# Shaping a minibinder for a Stentor FCP1 homology protein

The starting design is a 63-residue minibinder whose three helices rest against an FCP1 homology domain-containing protein from Stentor coeruleus.

Target sequence: MSLDLVFDTIFQCSSLSNNSKGNFKNNLRVLPAITRSSHKRTLVLDLDETLVHSSEKLVSNPDATVVLSSENNPRTLYVKFRPGLMEFLNKVLKFFELVIYTASSKEYAEQVINAFDPQRKILKYRLYREDCIQIEGHFVKDLSRLGRDLSKIIIVDNSVTAFAYHLDNGIPIVSWFDDPNDCELHKVGTLLEKLINTHDVRPVLNSIFNLPKIIRDFKESVMAN

Starting design: SEEERGRRQARNLFDFILKIISSGPDPEEGARILYQLKRKLEAGDITPEEFVMEALVMGLNYR

Co-folded model of the target and the binder:
């Protein structure tokens, strides 16, 4: 059981963010410079279990099919889109510069994203597994390297370790697998609308989620024997 | 034994998160999702690490 490792990774990342962190990854993933027509706020979205879910098992009426051929054994994945995906994307596009940031491979992620954004009109900026920092088996998304003001970045991800360097920039979303009655994207969209006029999202998100304290409380409860 | 410790830790996390969800704004839906995650773990469909992360997010969203 790797429960200790999960919590240790989160605390290690949050401590580095507070004190100082070395730039040990030499490939910086800086988005193109902001233009006058660009939104001043950036919304970073995870892909898998946040917007979509993929399975190697055949499902009825998949929304997309992905073929991975770069490995020794070609694989087919059947993709379902989270309820309300397009409504959510069209809503947030009005207020945010959108960035996909995934721990998955480019080959996989491009096919999935192109299935719901075939003309690349919504999700123009895309970061993949190679853009993550790998820490003890976890893929961490370092928002400080995006070339955007951290006070204006929000990340939506079903994995808290993914934004462990920036706990107070994150909206943790319940993972989605197949529930057709899921309404979590609508709930997140409503929350995001409340944040569009804030000067700094971090104290507001801290007030809502209090991730650093709650994660400590969870760790203490789990590790109490 | 390391396996017994790991199973105890997983039960402790499940019970802790269930208590949080039970006192929160949508306890029936939260419990439904948390039990679904437990079944996926027992079936081997998710790893213990994935279960820990999912349970943490459940507690954050349903408190």
């Amino acid at each position: 059981m790797s429960l200790d490792l999960v919590f240790d990774t989160i605390f290690q990342c949050s401590s580095l963010s507070n004190n100082s962190k070395g730039n040990f990854k030499n490939n910086l993933r800086v988005l193109p410079a902001i233009t006058r027509s660009s939104h001043k706020r950036t919304l970073v979205l995870d892909l898998d279990e946040t917007l979509v879910h993929s399975s190697e098992k055949l499902v009825s009426n998949p929304d997309a099919t992905v073929v991975l051929s770069s490995e020794n054994n070609p694989r087919t994945l059947y993709v379902k889109f989270r309820p309300g995906l397009m409504e959510f994307l069209n809503k947030v596009l009005k207020f945010f510069e959108l960035v996909i940031y995934t721990a998955s491979s480019k080959e996989y992620a491009e096919q999935v994203i192109n299935a719901f954004d075939p003309q690349r009109k919504i999700l123009k900026y895309r970061l993949y597994r190679e853009d993550c920092i790998q820490i003890e088996g976890h893929f961490v998304k370092d928002l400080s390297r995006l070339g955007r003001d951290l006070s204006k970045i929000i990340i939506v991800d079903n994995s808290v370790t993914a934004f462990a360097y920036h706990l107070d920039n994150g909206i943790p979303i319940v993972s989605w697998f197949d529930d057709p009655n899921d309404c979590e994207l609508h709930k997140v969209g409503t929350l995001l609308e409340k944040l569009i006029n804030t000067h700094d999202v971090r104290p507001v998100l801290n007030s809502i989620f209090n991730l650093p304290k709650i994660i400590r409380d969870f760790k203490e409860s789990v590790m109490a024997n | 034994s390391e396996e017994e410790r790991g199973r105890r830790q997983a039960r402790n996390l499940f019970d802790f998160i269930l208590k949080i969800i039970s006192s929160g704004p949508d306890p029936e839906e939260g419990a439904r999702i948390l039990y679904q995650l437990k079944r996926k773990l027992e079936a081997g469909d998710i790893t213990p690490e994935e279960f820990v992360m999912e349970a943490l997010v459940m507690g954050l969203n349903y408190r």

The binder's first helix lies along target F218, S221 and V222, while its second faces the target loop carrying F177 and D179. The third covers a largely hydrophobic surface that includes target V160, P172, V174, L211 and I214.

All structures and binding outcomes here are computer predictions, not measurements. Each step makes two replacements in the binder and is compared with the reference, the best design so far.

## 1. I17Q and P48G

Binder I17 rests on target F218, and P48 on target M1. What happens when they become glutamine and glycine?

The pair is predicted to be harmless, but offers no gain, so the reference stays. Q17 still meets F218, while G48 only grazes target M1 and L3. Glutamine's methylene groups may stand in for isoleucine.

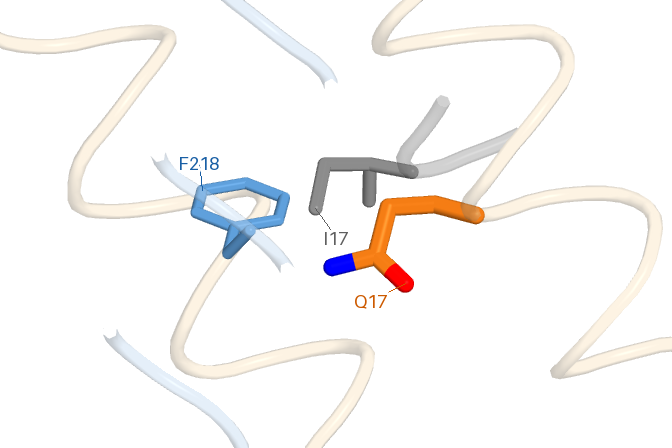
I17Q beside target F218, with the old side chain gray, the new one orange and target residues blue. Here and below, any dashes link polar atoms that lie close in one sampled model; the discussion ignores those that don't recur across predictions.

## 2. I20V and R63N

Binder I20 touches target F218, while R63 lies against target I214 and hydrogen-bonds to the F209 backbone. How do shorter side chains fare?

This variant is expected to be a weaker binder and is set aside. It has no reliable modelled placement, so lost reach at either position is only a possible explanation.

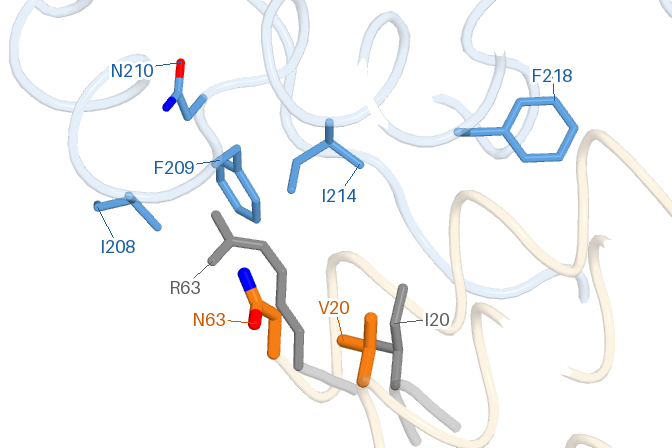
R63N and I20V with target F209, I214 and F218.

## 3. I17Y and Y62N

What if binder I17, against target F218, gains an aromatic ring while Y62, brushing target V174, E184 and K187, loses one?

The replacements are predicted to destabilize the complex and are dropped. The new contacts are uncertain. Tyrosine may crowd position 17, or the ring at 62 may matter more than its light contacts suggest.

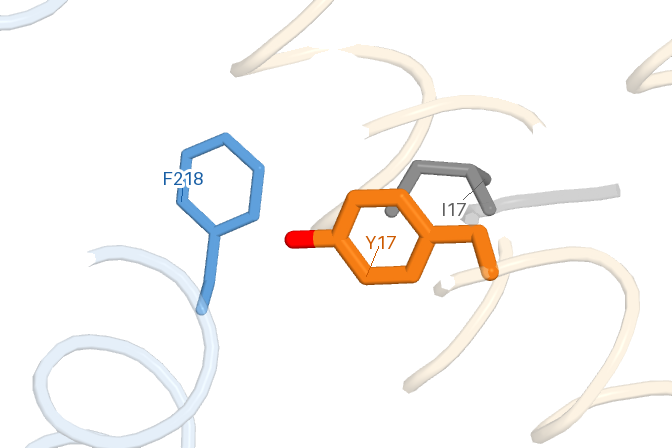
I17Y next to target F218.

## 4. N12M and V57Y

Binder N12 skims target S221, V222 and N225, and V57 sits on target P172, I173 and V174. What does more bulk do?

It is predicted to be harmful, and the reference stands. No dependable arrangement emerges, though tyrosine plausibly overfills a site that suits compact valine.

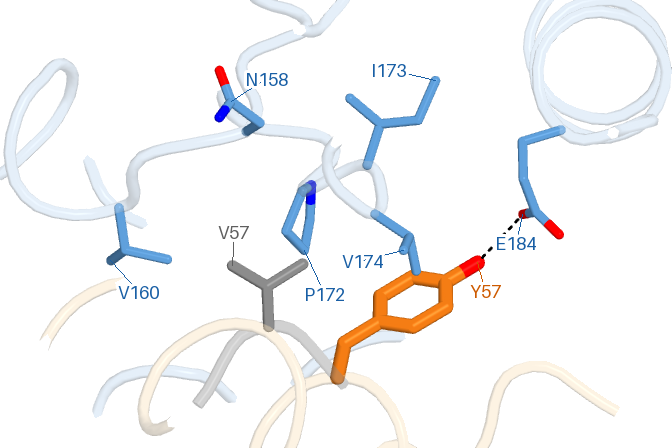
V57Y among target V160, P172, I173 and V174.

## 5. L13R and V52L

Binder L13 contacts target V222, and V52 contacts target L3 and F7. What follows from charging the first and enlarging the second?

The result is expected to be a weaker binder and is not kept. Its position on the target is unclear. A charge beside nonpolar residues could be costly, as could crowding at 52.

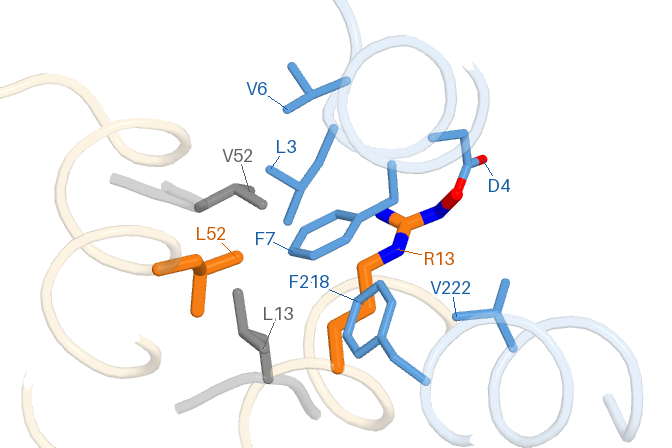
L13R and V52L with target L3, F7, F218 and V222.

## 6. F16Y and L60I

Binder F16 lies on target F218 and S221, and L60 on target P172, L211 and I214. How much do an added hydroxyl and a shifted branch matter?

Together they are predicted to stabilize the complex greatly, and this becomes the reference. Y16 keeps the same partners, while I60 trades P172 for target F209. Binder L13 gains target F218 and L56 gains target F7, though binder I20 and M58 lose contacts. The helices may seat better, but neither replacement can be credited alone.

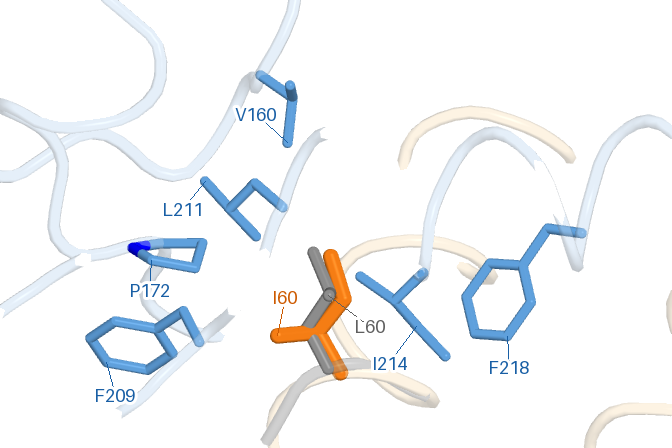
L60I amid target P172, F209, L211 and I214.

## 7. E2L and L56F

Binder E2 hardly reaches target M1, while L56 rests on target F7 and F218. What comes of leucine at 2 and phenylalanine at 56?

The combination is predicted to be harmful and is discarded. L2 finds no lasting partner, whereas F56 adds target V160, I214 and I215. Binder Q9 loses target V222, and N12 loses a hydrogen bond to target A224, so the ring may gain its contacts by displacing the first helix.

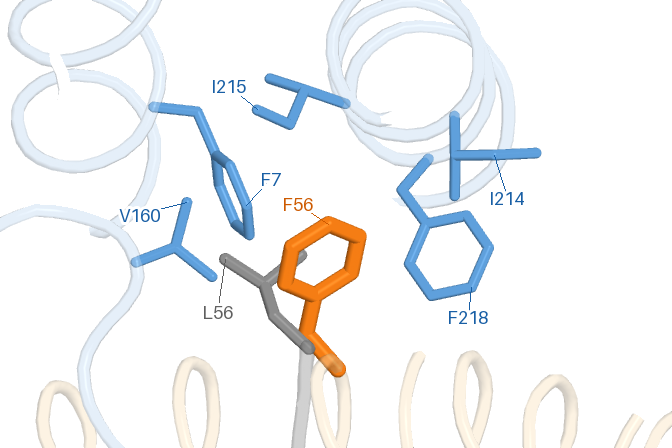
L56F with target F7, V160, I214, I215 and F218.

## 8. I33K and G59L

Binder I33 just brushes target V174, and G59 just brushes target F218. What happens with lysine and leucine in their places?

This design is expected to be a much stronger binder and becomes the reference. K33 lies along target V174 and E184 and forms salt bridges with D179 and D182. L59 meets target I214 and F218. A positive charge suits the acidic loop, and leucine probably fills space that glycine leaves empty. Either or both could explain the gain.

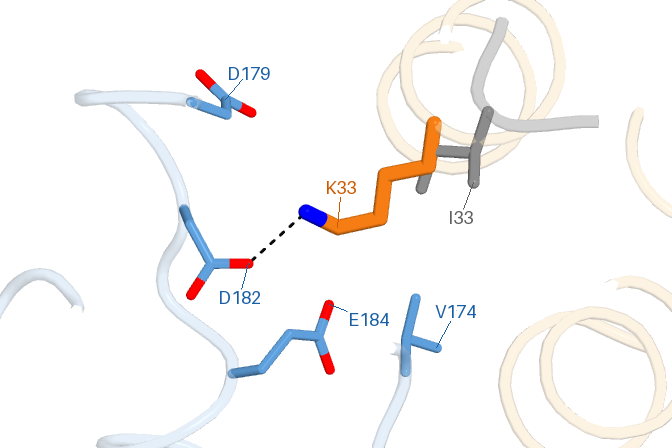
I33K near target V174, D179, D182 and E184.

## 9. L13A and I17V

Binder L13 touches target F218 and V222, while I17 now only grazes F218. What does trimming both do?

Trimming is predicted to be helpful, and both replacements join the reference. A13 and V17 each contact F218. Binder N12 gains a hydrogen bond to the V222 backbone, and Q9 regains target L3. Smaller side chains may let the first helix settle closer, although some contacts elsewhere disappear.

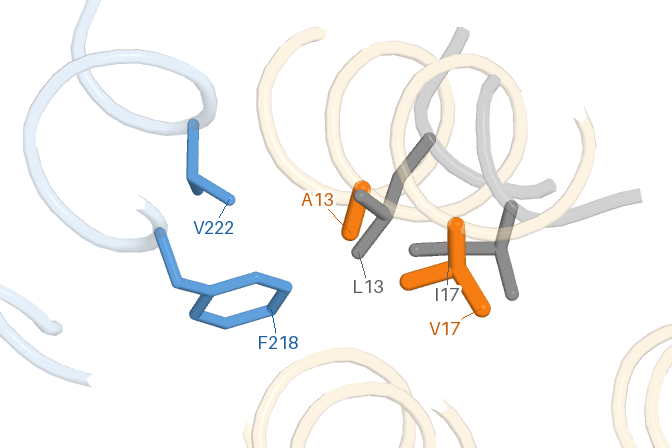
L13A and I17V facing target F218 and V222.

## 10. E2K and I60Y

Binder E2 lightly touches target S2, and I60 sits among target P172, F209 and L211. How does a charge reversal at 2 combine with a ring at 60?

The pair is predicted to destabilize the complex, leaving the reference unchanged. K2 makes no consistent contact, while Y60 adds target V160, I214 and I215. Tyrosine may strain the fit or bury its hydroxyl unfavorably, though losing E2 could also contribute.

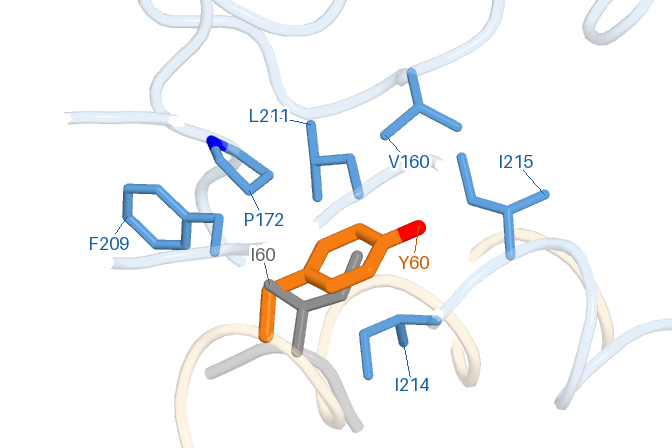
I60Y among target V160, P172, F209, L211, I214 and I215.

## 11. Q9N and E54Y

Binder Q9 spans target L3, V222 and M223, and E54 hydrogen-bonds to target S175. What if the first shortens and the second turns aromatic?

The change is predicted to be harmless, and the reference stays. N9 retains only L3, while Y54 lies against target S175 and F177. New packing may offset what is lost.

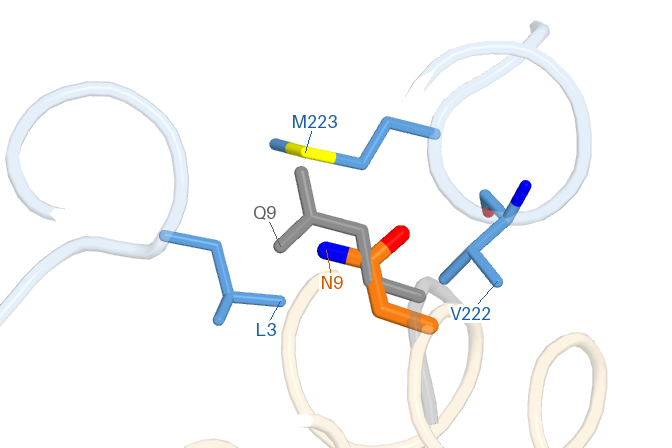
Q9N with target L3, V222 and M223.

## 12. N12L and E29R

Binder N12 hydrogen-bonds to the backbone of target V222 and A224, and E29 sits near the similarly charged target D179. What do leucine and arginine bring?

The variant is expected to be neither a stronger nor a weaker binder, and is not adopted. L12 touches V222 without the hydrogen bonds. R29 lies near target K187, perhaps exchanging one repulsion for another.

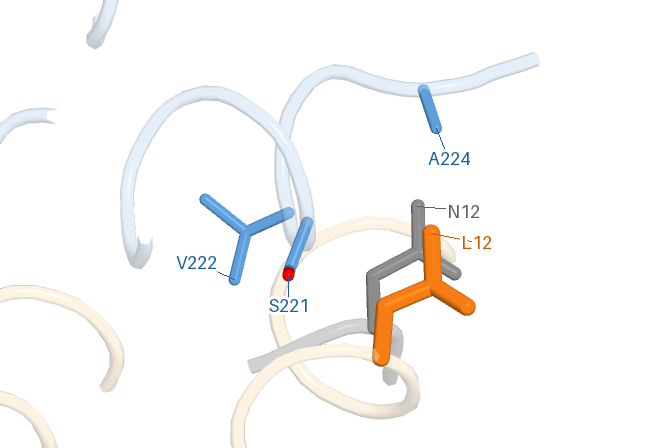
N12L beside target S221, V222 and A224.

## 13. I60L and N61R

Binder I60 contacts target P172, F209 and L211, while N61 touches target V174 and hydrogen-bonds to the P172 backbone. What if leucine returns with arginine beside it?

These replacements are predicted to be harmless, and the reference holds. L60 exchanges F209 for target I214. R61 loses the hydrogen bond but touches P172, V174 and F209, possibly covering for isoleucine. Alternatively, Y16 may account for much of the gain in step 6.

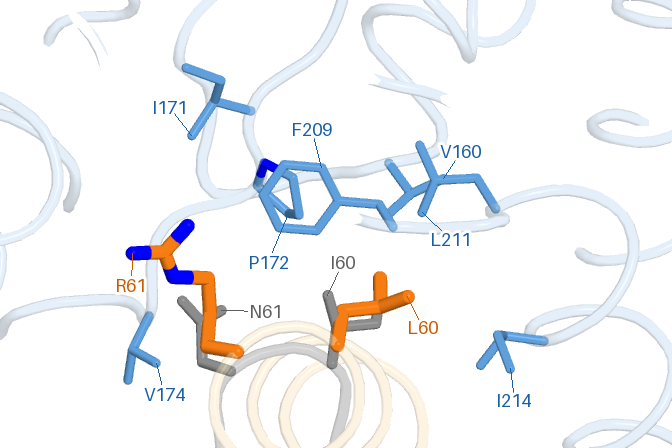
N61R and I60L with target P172, V174, F209, L211 and I214.

## 14. Q9R and L56S

Binder Q9 meets target L3, V222 and M223, and L56 meets target I215 and F218. How do a long arginine and a small, polar serine compare?

Predicted stability is about the same, and neither is carried forward. R9 keeps glutamine's partners, while S56 keeps only F218. New salt bridges, including binder D26 to target K187 and binder K40 to target D178, may compensate.

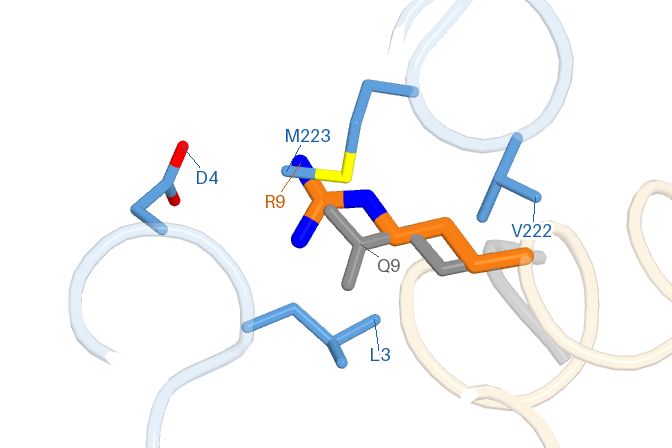
Q9R near target L3, D4, V222 and M223.

## 15. K40R and E54D

Binder K40 leans on target F177, and E54 hydrogen-bonds to target S175. What happens when their shapes change but their charges remain?

The swap is predicted to be harmless, so the reference is retained. R40 and D54 preserve both interactions, suggesting some latitude in side-chain length along this loop.

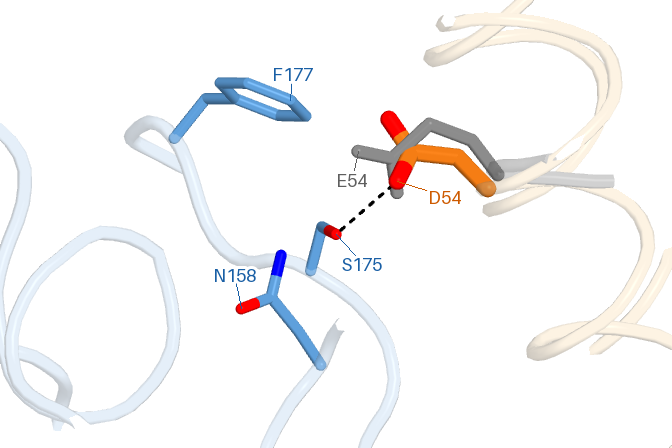
E54D with target N158, S175 and F177.

## 16. N12I and M53I

Binder N12 bonds to the backbone of target V222 and A224, while M53 covers target L3, V6 and F7. What does isoleucine do at both positions?

The design is expected to be a comparable binder and does not displace the reference. I12 touches V222 without hydrogen bonds, and I53 keeps L3 and V6. The remaining nonpolar contacts appear sufficient.

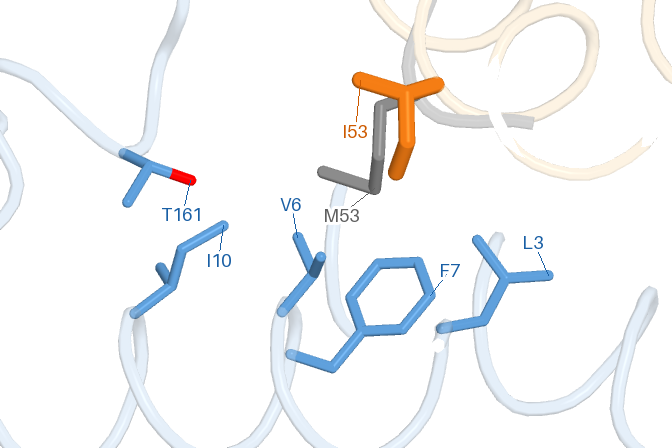
M53I beside target L3, V6 and F7.

## What the predictions favor

The best design comes from step 9 and is expected to be a much stronger binder than the start. It carries L13A, F16Y, I17V, I33K, G59L and L60I.

Final design: SEEERGRRQARNAFDYVLKIISSGPDPEEGARKLYQLKRKLEAGDITPEEFVMEALVMLINYR

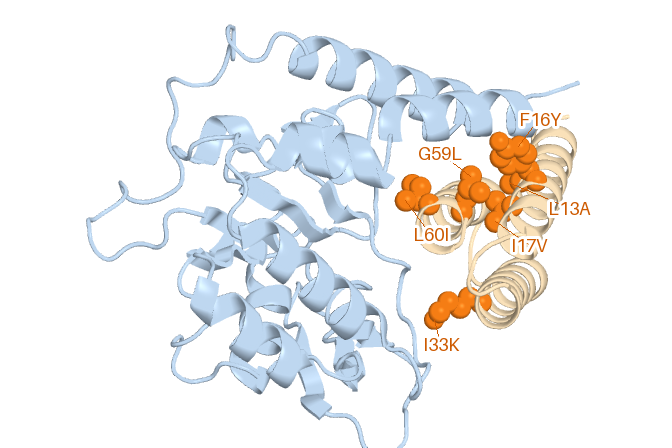
The final complex, with the target pale blue, the binder pale orange and side chains that differ from the start as orange spheres.

The predictions favor aliphatic side chains on the binder's third helix: V57 on target P172 to V174, L59 on target I214 and F218, and I60 beside target F209 and L211. On the first helix, they favor small A13 and V17 with aromatic Y16 around target F218. Binder K33 supplies a positive charge for target D179 and D182, and R63 reaches the target backbone at I208 and F209.

Binder positions 9, 12, 40, 53 and 54 accept some variety. Because replacements come in pairs, individual blame remains an inference, but the predictions disfavor variants with aromatic rings at 17, 56, 57 or 60, arginine at 13, or shorter residues at both 20 and 63. This hydrophobic surface appears to reward side chains that fit the available space over those that simply touch more of it.